User: A lone tryptophan sits among the leucine-rich helices of this site on nuclear factor 7, brain-like, from Mya arenaria.

The target is: MATGSSSFYMGSDLIHDYSCSKCEENDLNTEAQHFCPECEHYLCDKCERIHGEYFKKHVVYGRGDIQKWAGFSIDRCDQHGEKLNVHCDDHQELCCHVCVSLNHRQCSSIRYLPDLARGFLKTAEYKQLPAAVDKIRSRLDELNNAKMKDKASLWDSYKNVLAEIKNLRKELNLILDKLEKKTVEQLIAR

My starting minibinder is: NDSFDVQFLIFFLKFKRLFKKFLEPFSSGGNTASSRRRRKRMIRRFYLLIKEFMKLKRRRRRRR

Predicted starting complex, target first:
């Protein structure tokens, strides 16, 4: 698949990597050119101008600073912009330092991601992930590309896709749960 | 090195969480405009996360 594009098609739908948050509220599909970390909003040029009039002290990043946009770097917290360091088992959430200080002070099972990740790439569980991801991508493409002539046919198609996705979910969850257990066992075994 | 292991683990945990939620919109089964918008947003999140996974794989191959 070609890389470097900021938008892609899924069937006839154009999907932007980042869509303007205000335009989405109005059912418009506009590509975002800016991001405001304080509002956690992606903004097109028009909405950025309006935003700037109301929130003059907010820092807004353009595409030249895309590495600072929420969701660009997989290892950054979307809420706080800080590096994800731990996993809270009580809430099943990835957390940064600020998340823990504000929302997870009473949680009893907070685990350090580097310790959890040791040897992860060499496990059979990780090696099975690309195939699982490809299966899900293929099912999503089928769902989006279906030519639907009537509602009954569409509903039957959804039910079939949901059943297969449910089976893939079971397979994927078994792989993921095994990996989580193996990582914990490695930490305990020292 | 350790940074890649953490990034792939983060992908795996995010993917598991997103995948669990993905079936909820389809299970509710509505054809309302609101329901279709939720499905499109969820599908976008899947594709973006898969795109990040492929970038991580390419970077790991380059560092080897």

Advisor: All structures and binding effects here are computed predictions, not measurements. Each variant is compared with the template, the best design so far.

User: Binder Lys16 and Arg17, in helix 1, meet target Leu176 and Glu93, loop residue Asn31 has no steady partner, and Leu56, in helix 2, touches target Ile74. How does K16A/R17L/N31F/L56F alter recognition?

Advisor: Predicted recognition worsens greatly, so the template stays. No reliable pose emerges, leaving no contacts to explain why.

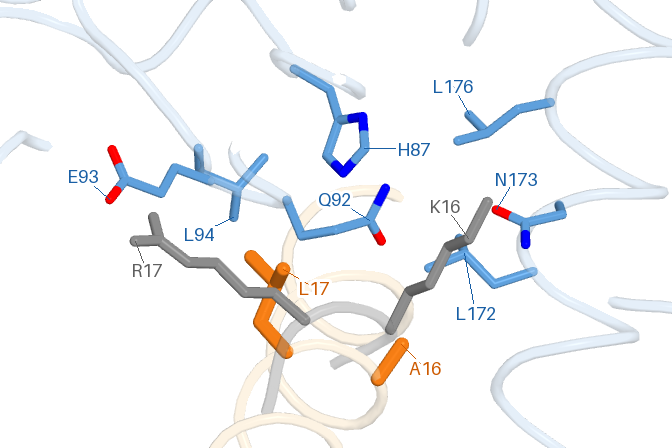
R17L and K16A near target Glu93 and Leu176, with old side chains gray, new ones orange and target residues blue. The close-ups each come from a single predicted structure, whose polar contacts are dashed; the text follows the consensus of the predictions, so the two can differ.

User: Binder Phe19 lies against target Ile136, Ile165, Leu168, Arg169 and Leu172, and Phe53 against target Pro130. Tell me what F19M/F53Y does to affinity.

Advisor: It raises predicted affinity and becomes the template. Met19 keeps those partners except Ile136, while Tyr53 moves to target Val133. Flexible methionine may fit this hydrophobic patch more easily, though either replacement could be responsible.

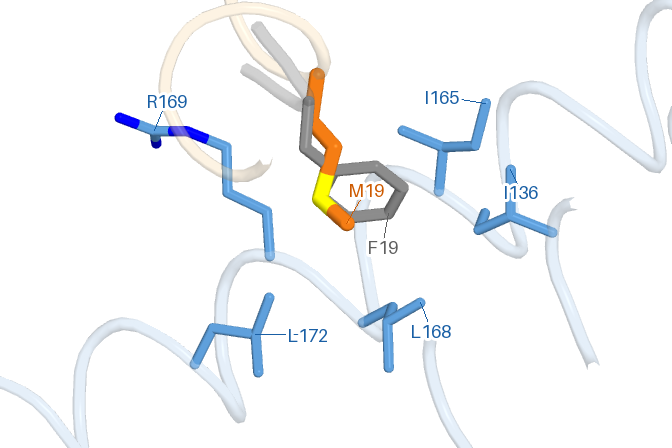
F19M beside target Ile165, Leu168 and Leu172.

User: Binder Phe12 sits among target Phe120, Leu129 and Leu176. In helix 2, Tyr47 hydrogen-bonds to target Asn144, Leu48 touches target Ile15 and Asp17, and Met54 grazes target Asp134. So if I introduce F12M/Y47R/L48R/M54E, does binding go down?

Advisor: No, predicted binding goes up, and all four carry forward. Met12 keeps the same neighbours, Arg47 bonds to target Leu140's backbone, and Arg48 reaches target Tyr42. Glu54 forms a salt bridge with target Arg137, so better charge pairing may contribute.

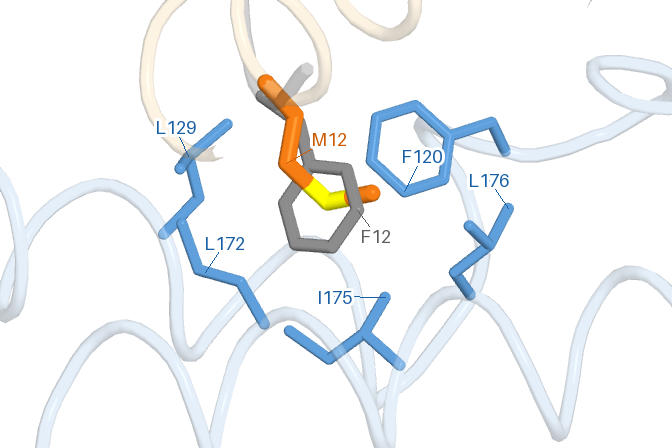
F12M among target Phe120, Leu129 and Leu176.

User: Binder Phe4 brushes target Leu121, and Phe15 covers target Ala132, Val133 and Ile136. Can you tell me whether F4L/F15M improves or worsens binding?

Advisor: Neither; the prediction looks neutral, and the template stays. Leu4 remains peripheral, while Met15 touches target Ile136 and Leu172, apparently an adequate hydrophobic substitute.

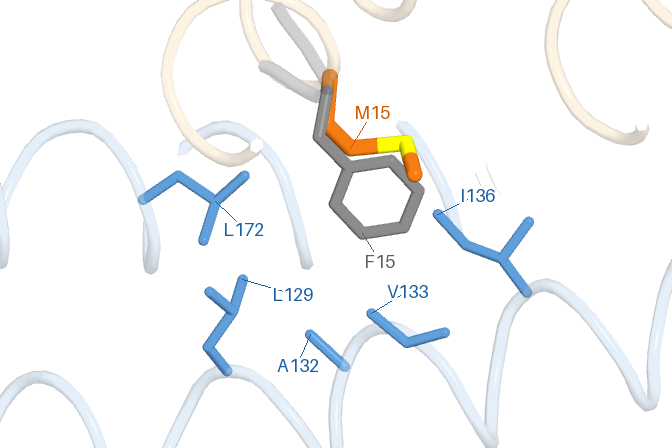
F15M near target Val133, Ile136 and Leu172.

User: Binder Asp5 bonds to the target backbone at Gly119 and Leu121, as Lys14 does at Ile74. Ile10 nestles among target Ile74, Asp75, Leu84, Leu94 and Leu113, and Leu49 skims Ile74. How does D5K/I10M/K14P/L49E alter recognition?

Advisor: Predicted recognition worsens sharply, with no dependable pose. Proline may disrupt helix 1, and lysine cannot accept hydrogen bonds as aspartate does, but neither effect is isolated.

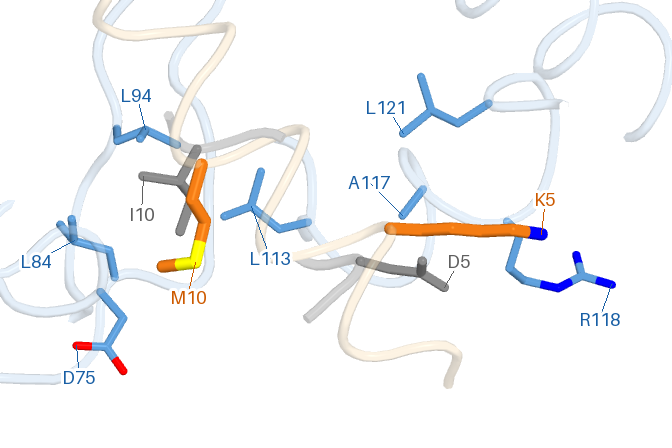
I10M and D5K near target Leu84, Leu113 and Leu121.

User: Binder Met19 occupies the patch around target Ile165, Tyr53 touches target Val133, Glu54 pairs with target Arg137, and loop residue Phe26 is free. What does M19A/F26L/Y53F/E54Q do to affinity?

Advisor: It leaves predicted affinity about unchanged, so none is kept. Ala19 touches only target Arg169, Leu26 stays free, and Gln54 loses the salt bridge. Phe53 adds target Leu129 and Pro130, and binder Phe15 spreads into the vacated patch, perhaps compensating.

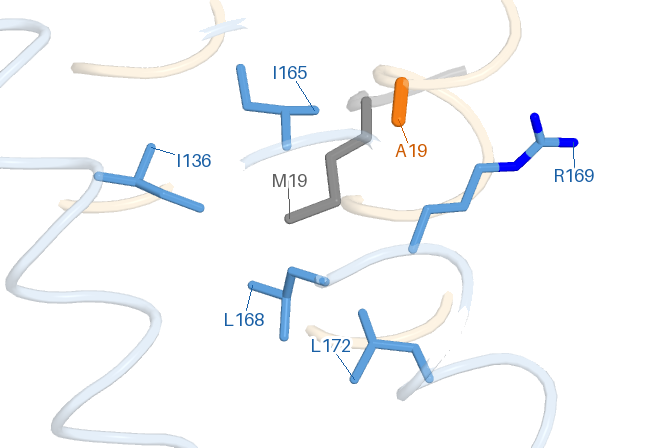
M19A facing target Ile165 and Arg169.

User: Binder Ile10 fills the pocket by target Leu84, while Lys55 grazes target Asp17. If I introduce I10V/K55F, does binding go down?

Advisor: Yes, predicted binding drops. Val10 retains only target Ile74 and Leu94, and Phe55 finds no lasting partner. Valine may be too short for the pocket, although removing a positive charge near Asp17 could also matter.

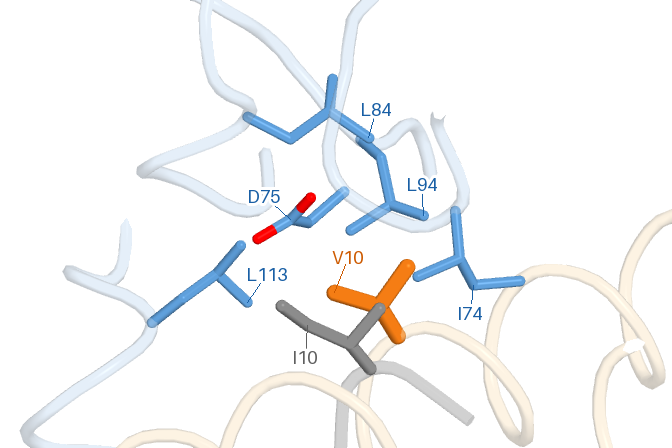
I10V among target Ile74, Leu84 and Leu113.

User: Binder Asp5 holds the target backbone, Phe26 is free, Ile50 rests on target Val133 and Arg137, and Lys51 bonds to target Ser19 and Glu24. Does D5F/F26L/I50E/K51N improve or worsen binding?

Advisor: It worsens predicted binding greatly. Phe5 touches target Leu121 without the backbone bonds, Leu26 reaches target Tyr158, and Asn51 trades its polar partners for target Phe8. Glu50 pairs with Arg137 but approaches the negative target Asp134. Lost hydrogen bonds and repulsion are both plausible causes.

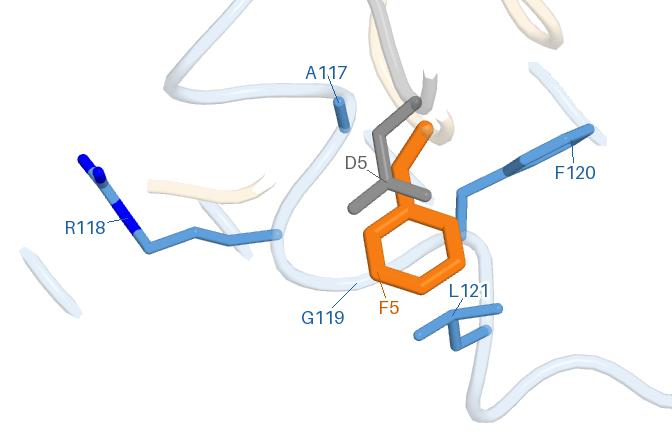
D5F beside target Gly119 and Leu121.

User: Binder Val6 touches target Pro114 and Ala117, Leu9 meets target Leu116, Ala117 and Phe120, Met19 fills its patch, and Arg39 lies on target Tyr158. How does V6I/L9A/M19S/R39L alter recognition?

Advisor: Modelled recognition worsens. Ile6 keeps Pro114, Leu39 keeps Tyr158, Ala9 reaches only Ala117, and Ser19 hydrogen-bonds to target Arg169. Since a variant with Ala19 is tolerated, shrinking Leu9 or putting polar serine in a greasy patch seems likelier to matter than size at 19.

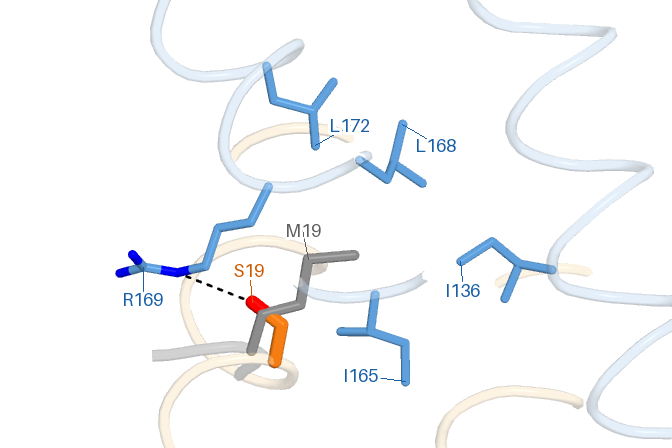
M19S near target Ile165 and Arg169.

User: Binder Lys16 touches target Leu172 and bonds to Asn173, close to the target's positive Arg169. Binder Arg48 leans on target Tyr42. Tell me what K16G/R48G does to affinity.

Advisor: It lowers predicted affinity. Gly16 makes only a backbone bond to Arg169, and Gly48 has no stable contact. Glycine removes packing and probably loosens both helices.

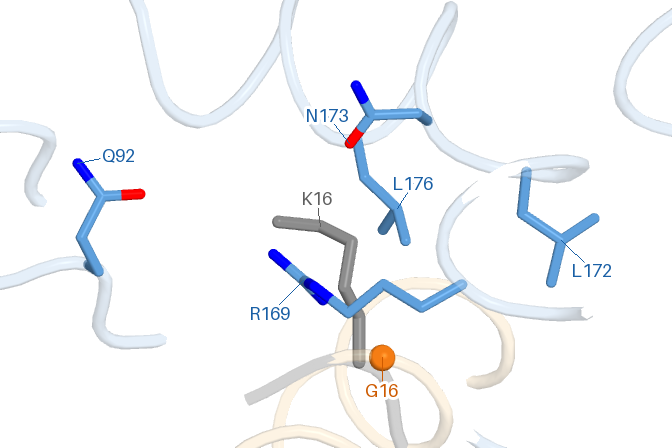
K16G near target Arg169, Leu172 and Asn173.

User: With binder Ile10 in its pocket and Lys16 bonded to target Asn173, does binding go down if I introduce I10Y/K16W?

Advisor: Yes, it is predicted to drop. Tyr10 bonds to target Leu84's backbone but loses target Ile74 and Leu94, while Trp16 keeps the Asn173 bond and adds target Gln92. Either ring may be too bulky.

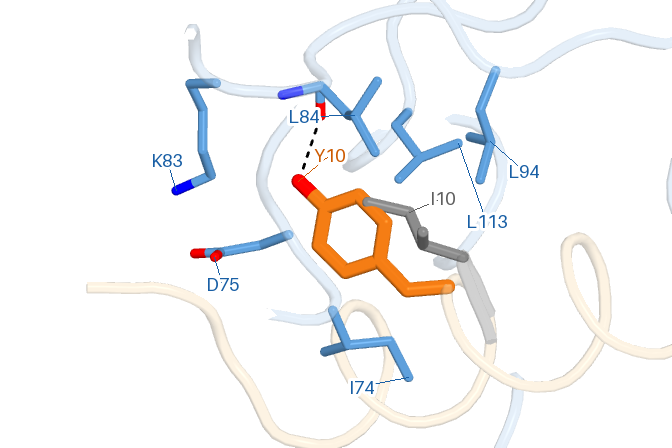
I10Y among target Ile74, Leu84 and Leu94.

User: Binder Leu9 sits against target Leu116, Ala117 and Phe120, and Arg60 against target Leu121. Can you tell me whether L9M/R60F improves or worsens binding?

Advisor: Neither; predicted binding is similar, and the template stays. Both keep their partners, and Met9 adds target Leu179, suggesting that another long hydrophobic side chain fits here.

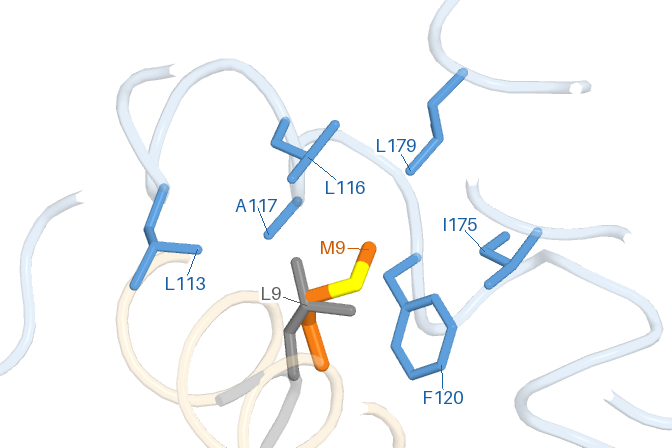
L9M beside target Leu116, Phe120 and Leu179.

User: Binder Phe8 contacts target Phe120, Leu121 and Tyr126, and Ile50 contacts target Val133 and Arg137. How does F8L/I50L alter recognition?

Advisor: Computed recognition worsens. Leu8 keeps only Leu121, Leu50 only Arg137, and binder Asp5 loses its bond to target Gly119. Shape seems to matter as well as hydrophobicity, since leucine offers neither an aromatic face nor isoleucine's branching.

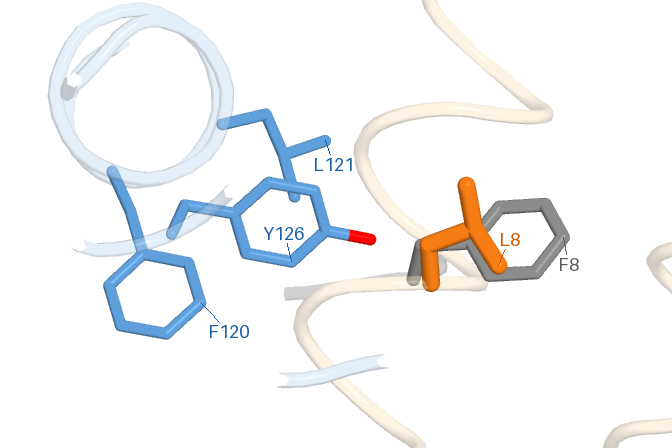
F8L beside target Phe120, Leu121 and Tyr126.

User: Binder Asp5 and Lys16 hydrogen-bond to the target, while Met12 and Phe15 cover its hydrophobic surface around Leu129 and Val133. What does D5I/M12Q/F15V/K16L do to affinity?

Advisor: It lowers predicted affinity greatly, and the pose shifts. Ile5 and Leu16 keep some packing but no hydrogen bonds, Gln12 touches only target Phe120, and Val15 scarcely reaches target Ile136. Helix 1 probably loses polar and hydrophobic anchors together.

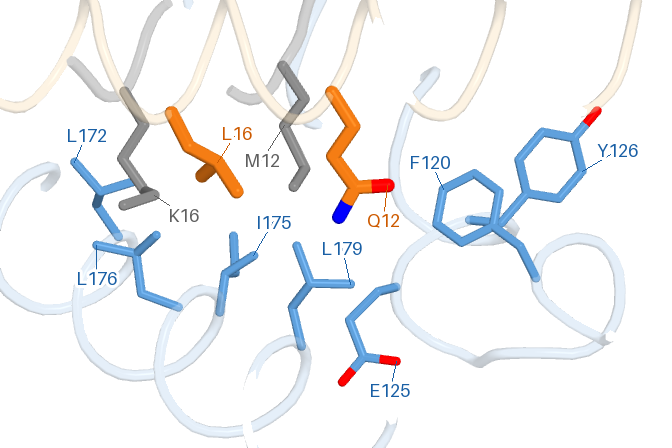
M12Q and K16L near target Phe120, Leu172 and Leu176.

User: Binder Arg17 forms a salt bridge with target Glu93, and Phe26 has no regular partner. So if I introduce R17L/F26H, does binding go down?

Advisor: No, predicted binding goes up, making this the template. Leu17 just brushes target Gln92 and His26 stays free, so their own contacts do not explain it. Binder Leu9, Met12 and Leu13 all gain target Leu174, which suggests repacking nearby.

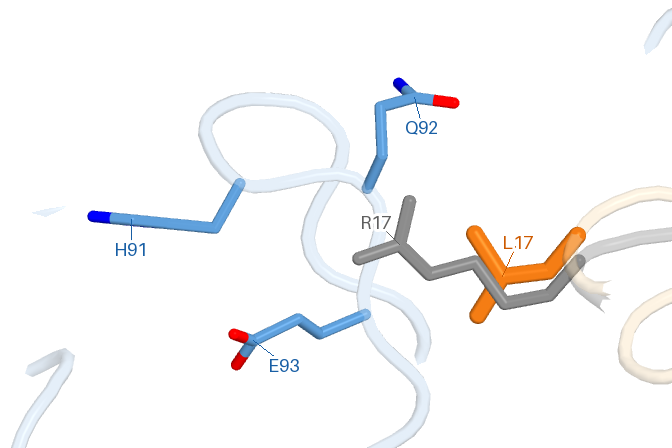
R17L beside target His91, Gln92 and Glu93.

User: Which design is best overall?

Advisor: That template, predicted to bind far better than the start. It carries F12M/R17L/F19M/F26H/Y47R/L48R/F53Y/M54E.

Its sequence is: NDSFDVQFLIFMLKFKLLMKKFLEPHSSGGNTASSRRRRKRMIRRFRRLIKEYEKLKRRRRRRR

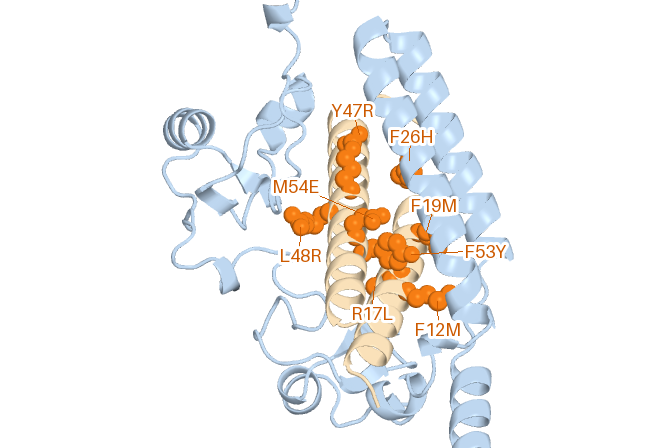
The final complex, with the target pale blue, the binder pale orange and side chains that differ from the start as orange spheres.

User: What does this target want from a binder?

Advisor: The predictions favor a hydrophobic face on binder helix 1: an aromatic ring at 8, leucine or methionine at 9, isoleucine at 10, and methionine or phenylalanine at 12 and 15. Asp5, Lys14 and Lys16 border it with hydrogen bonds to the target backbone. Methionine suits position 19, though bulk there seems optional, as does the salt bridge at 17.

On helix 2, they favor Ile50 against target Val133, surrounded by polar contacts such as Lys51 with target Ser19 and Glu54 with target Arg137.

They disfavor variants that put glycine or proline in the helices, replace Asp5, or shrink positions 8 to 10. Because the replacements come in groups, each single-position preference remains an inference.